# Substitutions in an antibody Fv modelled against a Sphingopyxis transcriptional repressor

The starting design was an antibody Fv set against an arginine-rich surface of a transcriptional repressor from an unclassified Sphingopyxis. All structures were predicted, and all binding outcomes were computed from their interfaces rather than measured.

Target: MPEHGEQIRPPGTGAGRKDTRRENAKRTPAELEEVVLAIVRASPRPLGAYRIARQSRVLGVPLAPNQVYRILDRLGGRVHRVETLNAYFEAGGQPGAITICRGCGRTRTLDAGYETEVDRLCRAAGFRPSRVIVEVVGVCPDCGGK

Starting design: VH: QVQLQESGPGLVKPSETLSLTCTVSGFKVGNYWMHWVRQAPGKGLEWLGVIDDSGITAYNTPFTSRLTISVDTSKNQFSLKLSSVTAADTAVYYCARTNRFYDIHWGQGTLVTVSS VL: EIVLTQSPDFQSVTPKEKVTITCRASQSIRKELHWYQQKPDQSPKLLIKHASTLESGIPSRFSGSGSGTDFTLTINSLEAEDAATYYCQQSFDEPFTFGQGTKLEIK

Backbone model:
């Protein structure tokens, strides 16, 4: 997904980072979770912890990537991790298959069927799956132009 | 083919500004993370900074006051300026490109000597 | 800032031996650790990315393992061409630091 939907980006943010622990000591865990969810929700594509951390600094609630991972753990099923990208989006339900463009990293959710069918086949073979993940890496139309 | 080529003066006087350009082909510079890395003679690799695909920069701590990294998308160029150089800034300077899969391409490197 | 500490700094090794190089991060970087080989007058060459993923074109005698803070690069049967300096780098958080390097020489 292109980044050009965001109209405000702070230039030169790599200099003079503030102590994030002091700045966030007055916020509740629930407030930090809401910040992370808001960042993830606003993004047109899944975000990794580094990108979430950068956006949190823009919003004035600076978080380090390790803090973001702890928050994502607390959010649990409210976010879905794209394993191939190590990136997250807000869960709206269990996605079926997810396609991932090798070029631009764009993702799309395919309609259900593959996850359910894999689960069914496993159970018919006597295997009790705890989790089924279907991610397909390929090239989107925009990147397939050669 | 993806290619990166560093260019700039090989000799810079102390206290002046070191300026390097990385000219790229096979990709658009603004769509990737573009890094500068250097290596003093006989020493290890030192990450200097990056400009990401949103135009946001990050610099290694010792360089925050002296280093500027920028992109010129119209010329498909990526550049470095390091002000107030000393002999300690003598190094081979590399540009490098990464994406979110850590697919990385390096330039060949260019030696910059800081000497009177 | 995340500091990467490699061990050893230097190792003289007999061909066909197994070589192990370690990289320890000052805080968890999960799997965002990458291994490079550098020969004199050459650009760094990526060997392993994300702790354990072998880069295309790299011989299978190279492997990587670890997550969190402790990482290992292994060369199963050293060849003469593996004499080089090896670096780890993290991409977990800025600044994206390198380890200090490990120089391997052939006895």
């Amino acid at each position: 997904m292109p980044e050009h939907g965001e109209q405000i980006r702070p230039p030169g943010t790599g200099a003079g980072r503030k102590d994030t622990r002091r700045e966030n000591a007055k916020r509740t865990p629930a407030e930090l979770e809401e910040v992370v969810l808001a960042i993830v929700r606003a993004s047109p594509r899944p975000l990794g912890a580094y990108r979430i951390a950068r956006q949190s600094r823009v919003l004035g609630v600076p978080l380090a990537p390790n803090q973001v991972y702890r928050i994502l753990d607390r959010l649990g099923g409210r976010v879905h991790r794209v394993e191939t990208l190590n990136a997250y989006f807000e869960a709206g339900g269990q996605p079926g298959a997810i396609t991932i463009c090798r070029g631009c990293g764009r993702t799309r959710t395919l309609d259900a069927g593959y996850e359910t069918e894999v689960d069914r086949l496993c159970r018919a073979a006597g295997f009790r799956p705890s989790r089924v993940i279907v991610e397909v890496v390929g090239v989107c139309p925009d990147c397939g132009g050669k | 083919q993806v290619q990166l080529q560093e260019s700039g003066p090989g000799l810079v006087k102390p206290s002046e500004t070191l300026s390097l350009t990385c000219t790229v082909s096979g990709f658009k510079v603004g769509n990737y993370w573009m890094h500068w890395v250097r290596q003093a003679p006989g020493k290890g690799l030192e990450w200097l900074g990056v400009i990401d695909d949103s135009g946001i920069t990050a610099y290694n701590t010792p360089f925050t006051s002296r280093l500027t990294i920028s992109v010129d998308t119209s010329k498909n160029q990526f550049s470095l300026k390091l002000s107030s150089v000393t002999a300690a800034d003598t190094a081979v300077y590399y540009c490098a490109r990464t994406n979110r899969f850590y697919d990385i391409h390096w330039g060949q490197g260019t030696l910059v000597t800081v000497s009177s | 800032e995340i500091v990467l500490t490699q061990s050893p700094d230097f190792q003289s090794v007999t061909p066909k031996e197994k070589v192990t190089i370690t990289c320890r991060a000052s805080q968890s970087i999960r799997k965002e650790l990458h291994w490079y080989q550098q020969k004199p007058d050459q650009s760094p060459k990526l060997l392993i990315k994300h702790a354990s993923t072998l880069e295309s074109g790299i011989p299978s005698r190279f492997s990587g393992s670890g997550s969190g803070t402790d990482f290992t690069l292994t060369i199963n049967s050293l060849e003469a061409e593996d004499a080089a300096t090896y670096y780890c780098q993290q991409s977990f958080d800025e600044p994206f630091t390198f380890g200090q390097g490990t120089k391997l020489e052939i006895k």

Binder residues carry H: (heavy chain) or L: (light chain), and target residues have no prefix. Numbering is sequential along each chain.

H:W33 and L:F96 rested on target Y50, while H:F101 lay against T84, L85, I100 and R102. L:F92 covered P65, N66 and Y69. Several acidic residues paired with target arginines, including H:D52 with R54, H:D103 with R102, and L:E94 with R54 and R57. Each variant was compared with the template, meaning the best design up to that point.

## H:T98L

H:T98L, in CDR-H3, scored far above the starting design and became the template. Neither threonine nor leucine held a steady contact with the target, so the effect was probably indirect, perhaps through the larger hydrophobic side chain supporting the loop. The pose shifted, adding packing of H:W33 on R54, H:I56 on V58 and H:R100 on R51. In exchange, H:S54 lost its hydrogen bond to R51, H:R100 left L85, and L:D93 lost its salt bridge with R17.

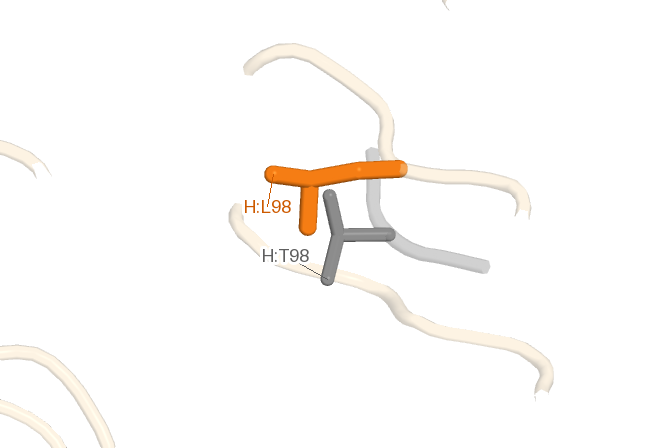
H:T98L is shown with the old side chain gray and the new one orange; target residues, blue in close-ups, are too distant to appear here. These views use one predicted model apiece and draw its polar contacts as dashes; the text follows the consensus of the predictions, so the two can differ.

## H:D53E

The CDR-H2 substitution H:D53E gave a far poorer predicted binder. In the template, the aspartate only grazed the target's H4, whereas the longer glutamate formed a salt bridge with R51 in a shifted pose. That apparently favorable contact did not explain the loss.

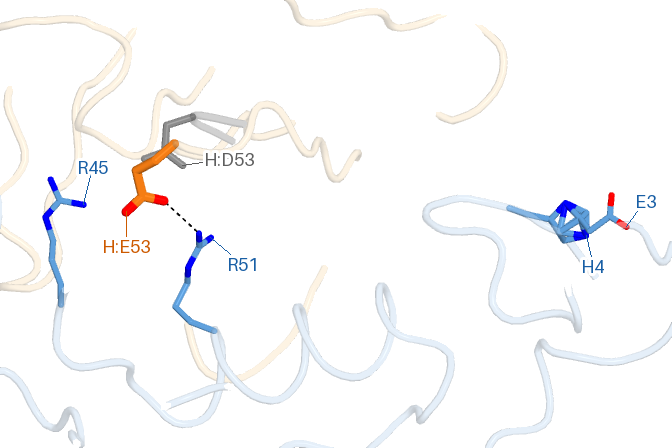
H:D53E is shown with target E3, H4, R45 and R51.

## H:F101D

H:F101D, in CDR-H3, was predicted to destabilize the complex greatly. The phenylalanine had nestled against L85, I100, R102 and G105, and the variant could not be placed reliably. Although an aspartate might pair with R102, a small charged group probably suited the neighboring hydrophobic side chains poorly.

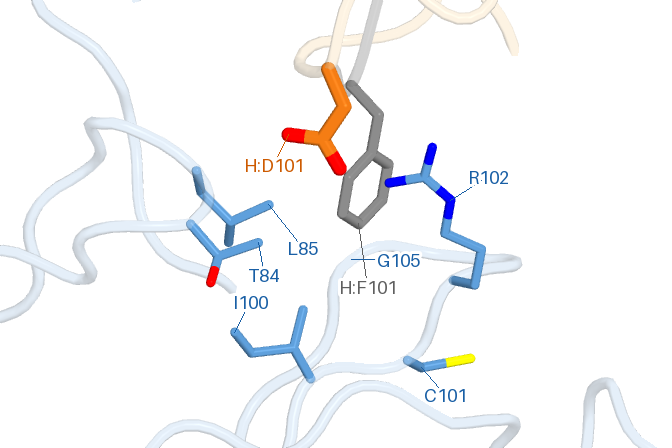
H:F101D is overlaid on the template pose beside target T84, L85, I100, C101, R102 and G105.

## H:F101L

At the same position, H:F101L scored far below the template. Leucine kept the hydrophobic character that had faced L85 and I100, yet no dependable pose emerged. Together, the two variants suggested that this patch needed the size or flat shape of the ring as well as its hydrophobicity.

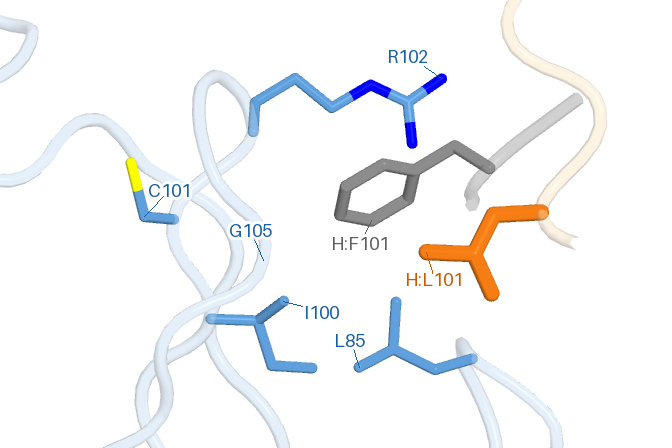
H:F101L is overlaid on the template pose beside target L85, I100, C101, R102 and G105.

## L:F96I

With L:F96I in CDR-L3, the Fv was a much poorer predicted binder. The phenylalanine had leaned on Y50, and with isoleucine the binding arrangement became uncertain. A shorter, branched side chain probably could not reproduce the contact between two aromatic rings.

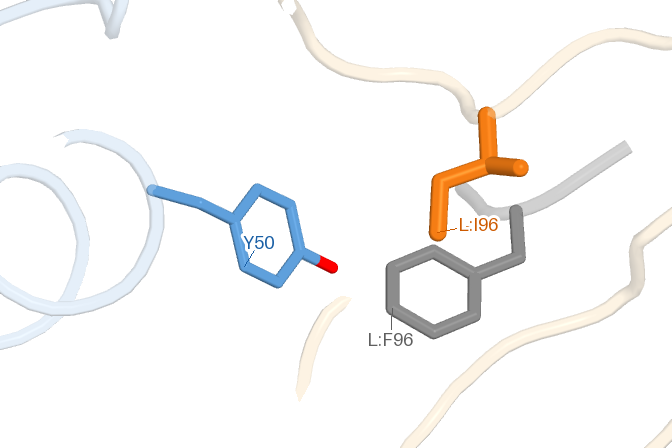
L:F96I is shown with target Y50.

## H:N99L

H:N99L, in CDR-H3, scored far below the template. The asparagine had only brushed R51 and R102, so lost contacts hardly explained why the variant lacked a reliable pose. A small polar residue may have suited the loop's shape or its charged surroundings better.

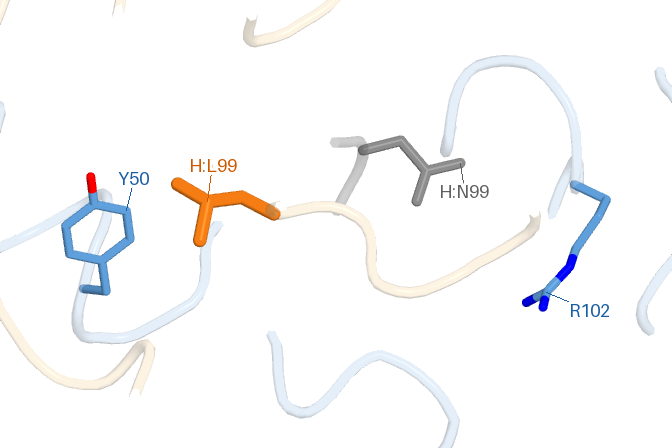
H:N99L is superimposed on the template pose with target Y50 and R102.

## L:F92W

The CDR-L3 substitution L:F92W was predicted to destabilize the complex severely. Phenylalanine had spanned P65, N66 and Y69 on a target helix, but the tryptophan variant found no convincing placement. The larger double ring may have been too bulky for that surface.

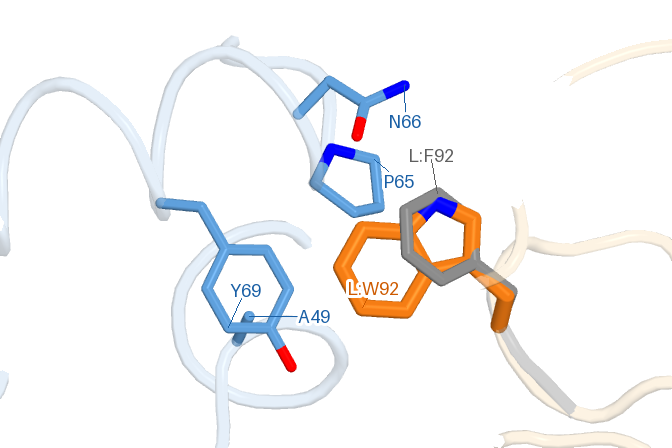
L:F92W is superimposed on the template pose with target A49, P65, N66 and Y69.

## L:R30L

L:R30L, in CDR-L1, produced a far poorer predicted binder. The arginine had lain against Y69, and the variant's pose was uncertain. Arginine can lay its flat, charged end over an aromatic ring, and leucine probably lacked both the reach and the chemistry to replace it.

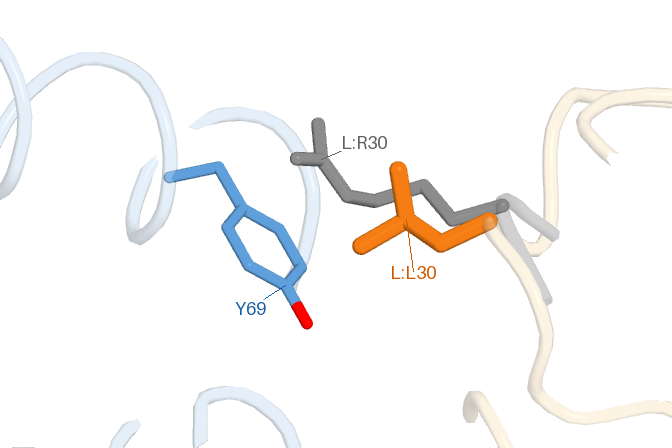
L:R30L is overlaid on the template pose beside target Y69.

## H:R100K

The variant carrying H:R100K in CDR-H3 scored far below the template. The arginine had packed against R45 and R51 despite sharing their charge. Lysine stayed near R45 but lost that packing, and in the shifted pose H:I56 parted from V58. It apparently retained some repulsion without the contacts that had offset it.

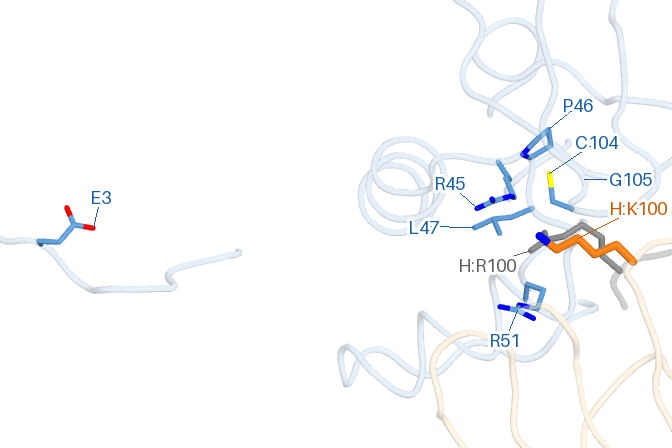
H:R100K is shown with target E3, R45, P46, L47, R51, C104 and G105.

## H:W33E

H:W33E, in CDR-H1, was predicted to stabilize the complex and joined H:T98L in the template. Tryptophan had rested against Y50, R51 and R54. Glutamate kept the packing on Y50 and R51, hydrogen-bonded to Y50, and formed salt bridges with both arginines. This match of charges plausibly outweighed the loss of the large ring.

The pose also moved, so that H:D53 paired with R51, H:I56 met R54 and H:F101 reached V137. Meanwhile, H:R100 stopped packing against R51, L:D93 lost a salt bridge with R57, and L:E94 lost a hydrogen bond to Y50.

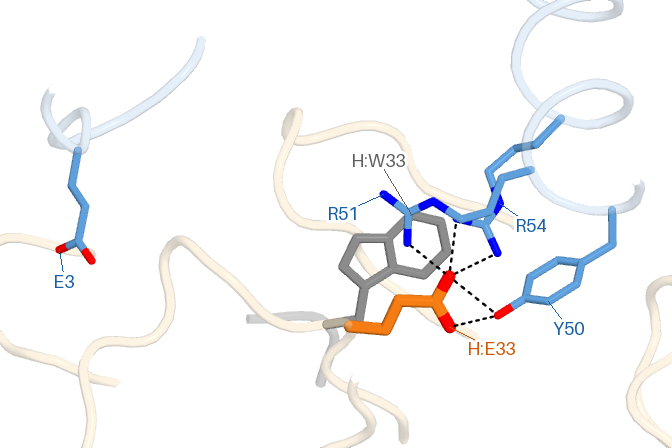
H:W33E is shown with target E3, Y50, R51 and R54.

## L:F92I

Against the new template, L:F92I in CDR-L3 was a much poorer predicted binder. Isoleucine still touched Y69 but no longer covered P65 and N66. Since tryptophan had also fared badly, phenylalanine seemed to offer the size and shape that fitted this helix.

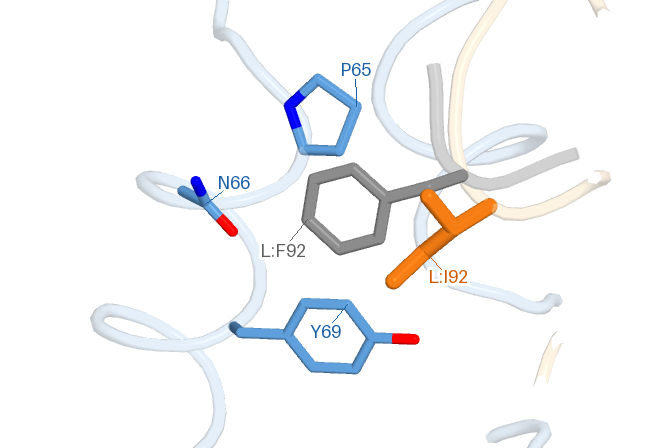
L:F92I is shown with target P65, N66 and Y69.

## H:Y59F

H:Y59F, in CDR-H2, scored about level with the template and was not carried forward. The tyrosine had sat against G12, with backbone-to-backbone hydrogen bonds to T13 and A15. After a shift in pose, phenylalanine merely skimmed I8. Those contacts with the target's glycine-rich N-terminal loop may therefore have contributed little.

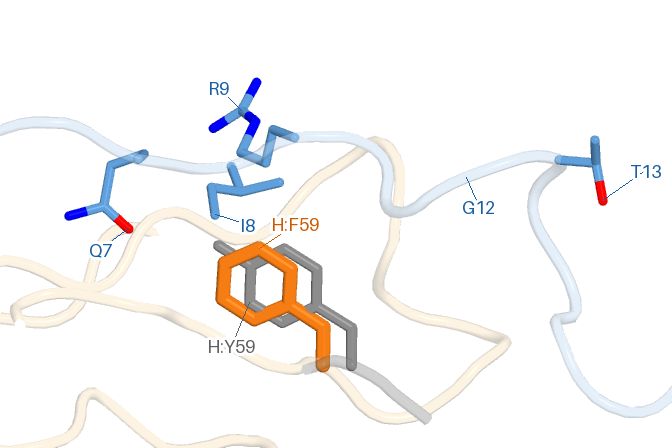
H:Y59F is shown with target Q7, I8, R9, G12 and T13.

## L:S91V

In CDR-L3, L:S91V was predicted to destabilize the complex. Both serine and valine made only marginal contact with Y50, and H:D52 gained packing against R51. The contacts did not account for the decline, although the branched valine might have crowded its own loop.

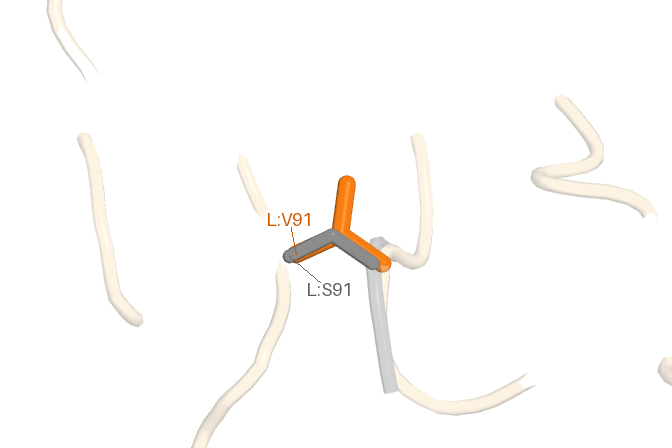
L:S91V is shown with no target residue near enough to draw.

## H:I56L

The CDR-H2 substitution H:I56L scored far below the template. Leucine kept isoleucine's contacts with R54 and V58 and added Q55, but the pose changed. The H:T57 backbone gained a hydrogen bond to R57, and L:E94 met Y50. However, L:F92 left P65 and N66, L:E94 lost its salt bridge with R57, and L:R30 approached the like-charged R81. The altered branching seemed to cost most on the light-chain side of the interface.

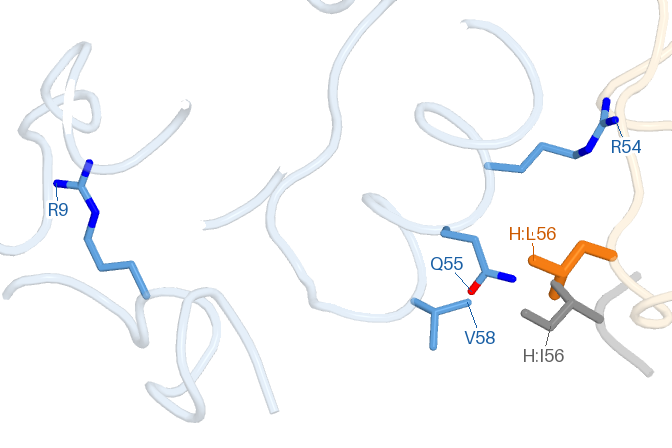
H:I56L is shown with target R9, R54, Q55 and V58.

## L:E94H

L:E94H, in CDR-L3, made the Fv a far poorer predicted binder. Glutamate had touched A15 and formed salt bridges with R54 and R57. Histidine instead lay against Y50 and R54 and hydrogen-bonded to R54. In the shifted pose, L:D93 paired with R57, but H:E33 lost its salt bridge with R54. A largely neutral ring was probably a weak replacement for a carboxylate among these arginines.

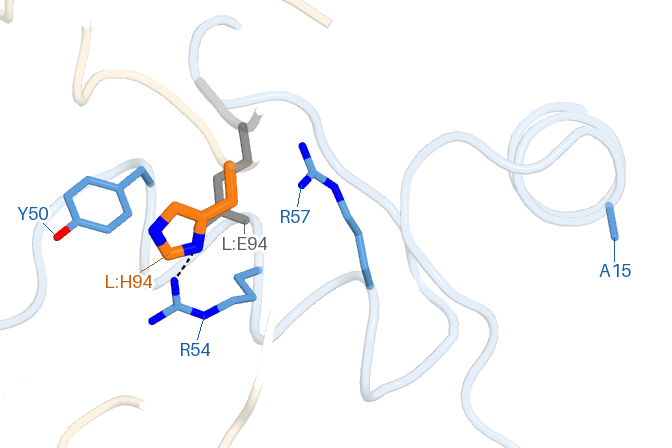
L:E94H is shown with target A15, Y50, R54 and R57.

## H:R100Q

H:R100Q, in CDR-H3, left predicted binding essentially unchanged, and the template was kept. Arginine had packed against R45 while close to the positive charges of R45 and R51. Neutral glutamine instead hydrogen-bonded to the backbone of P46 and G48. Positive charge thus seemed dispensable here, with arginine and glutamine each making useful contacts that lysine had lacked.

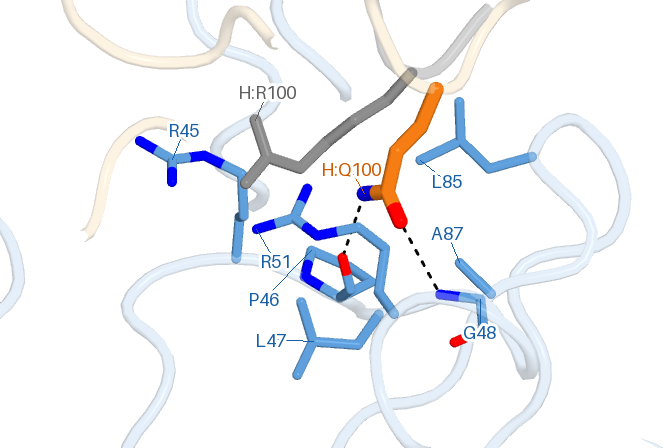
H:R100Q is shown with target R45, P46, L47, G48, R51, L85 and A87.

## H:W33E + H:T98L

The best design overall carried H:W33E + H:T98L. It scored far above the starting design, and its interface was predicted with confidence.

Final design: VH: QVQLQESGPGLVKPSETLSLTCTVSGFKVGNYEMHWVRQAPGKGLEWLGVIDDSGITAYNTPFTSRLTISVDTSKNQFSLKLSSVTAADTAVYYCARLNRFYDIHWGQGTLVTVSS VL: EIVLTQSPDFQSVTPKEKVTITCRASQSIRKELHWYQQKPDQSPKLLIKHASTLESGIPSRFSGSGSGTDFTLTINSLEAEDAATYYCQQSFDEPFTFGQGTKLEIK

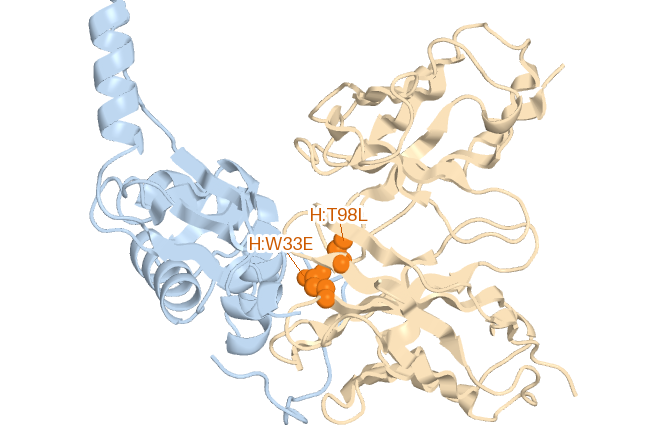
The whole final complex is shown with the target pale blue, the binder pale orange, and the H:W33E + H:T98L side chains as orange spheres.

The predictions favored acidic side chains facing the target helix that bears R51, R54 and R57, particularly H:E33 and L:E94, with H:D52 and H:D53 alongside. They also favored phenylalanine at three packing sites: H:F101 against L85 and I100, L:F96 against Y50, and L:F92 across P65, N66 and Y69. The β-branched H:I56 suited R54 and V58, the long L:R30 suited Y69, and the hydrophobic H:L98 appeared to help indirectly.

H:Y59 tolerated phenylalanine, and H:R100 tolerated glutamine but not lysine. The predictions argued against resizing the three phenylalanines, removing the charge of L:E94, or placing larger hydrophobic residues at H:N99 and L:S91. Even the conservative H:D53E and H:I56L were strongly disfavored, suggesting that side-chain length and branching mattered on this surface along with chemical class.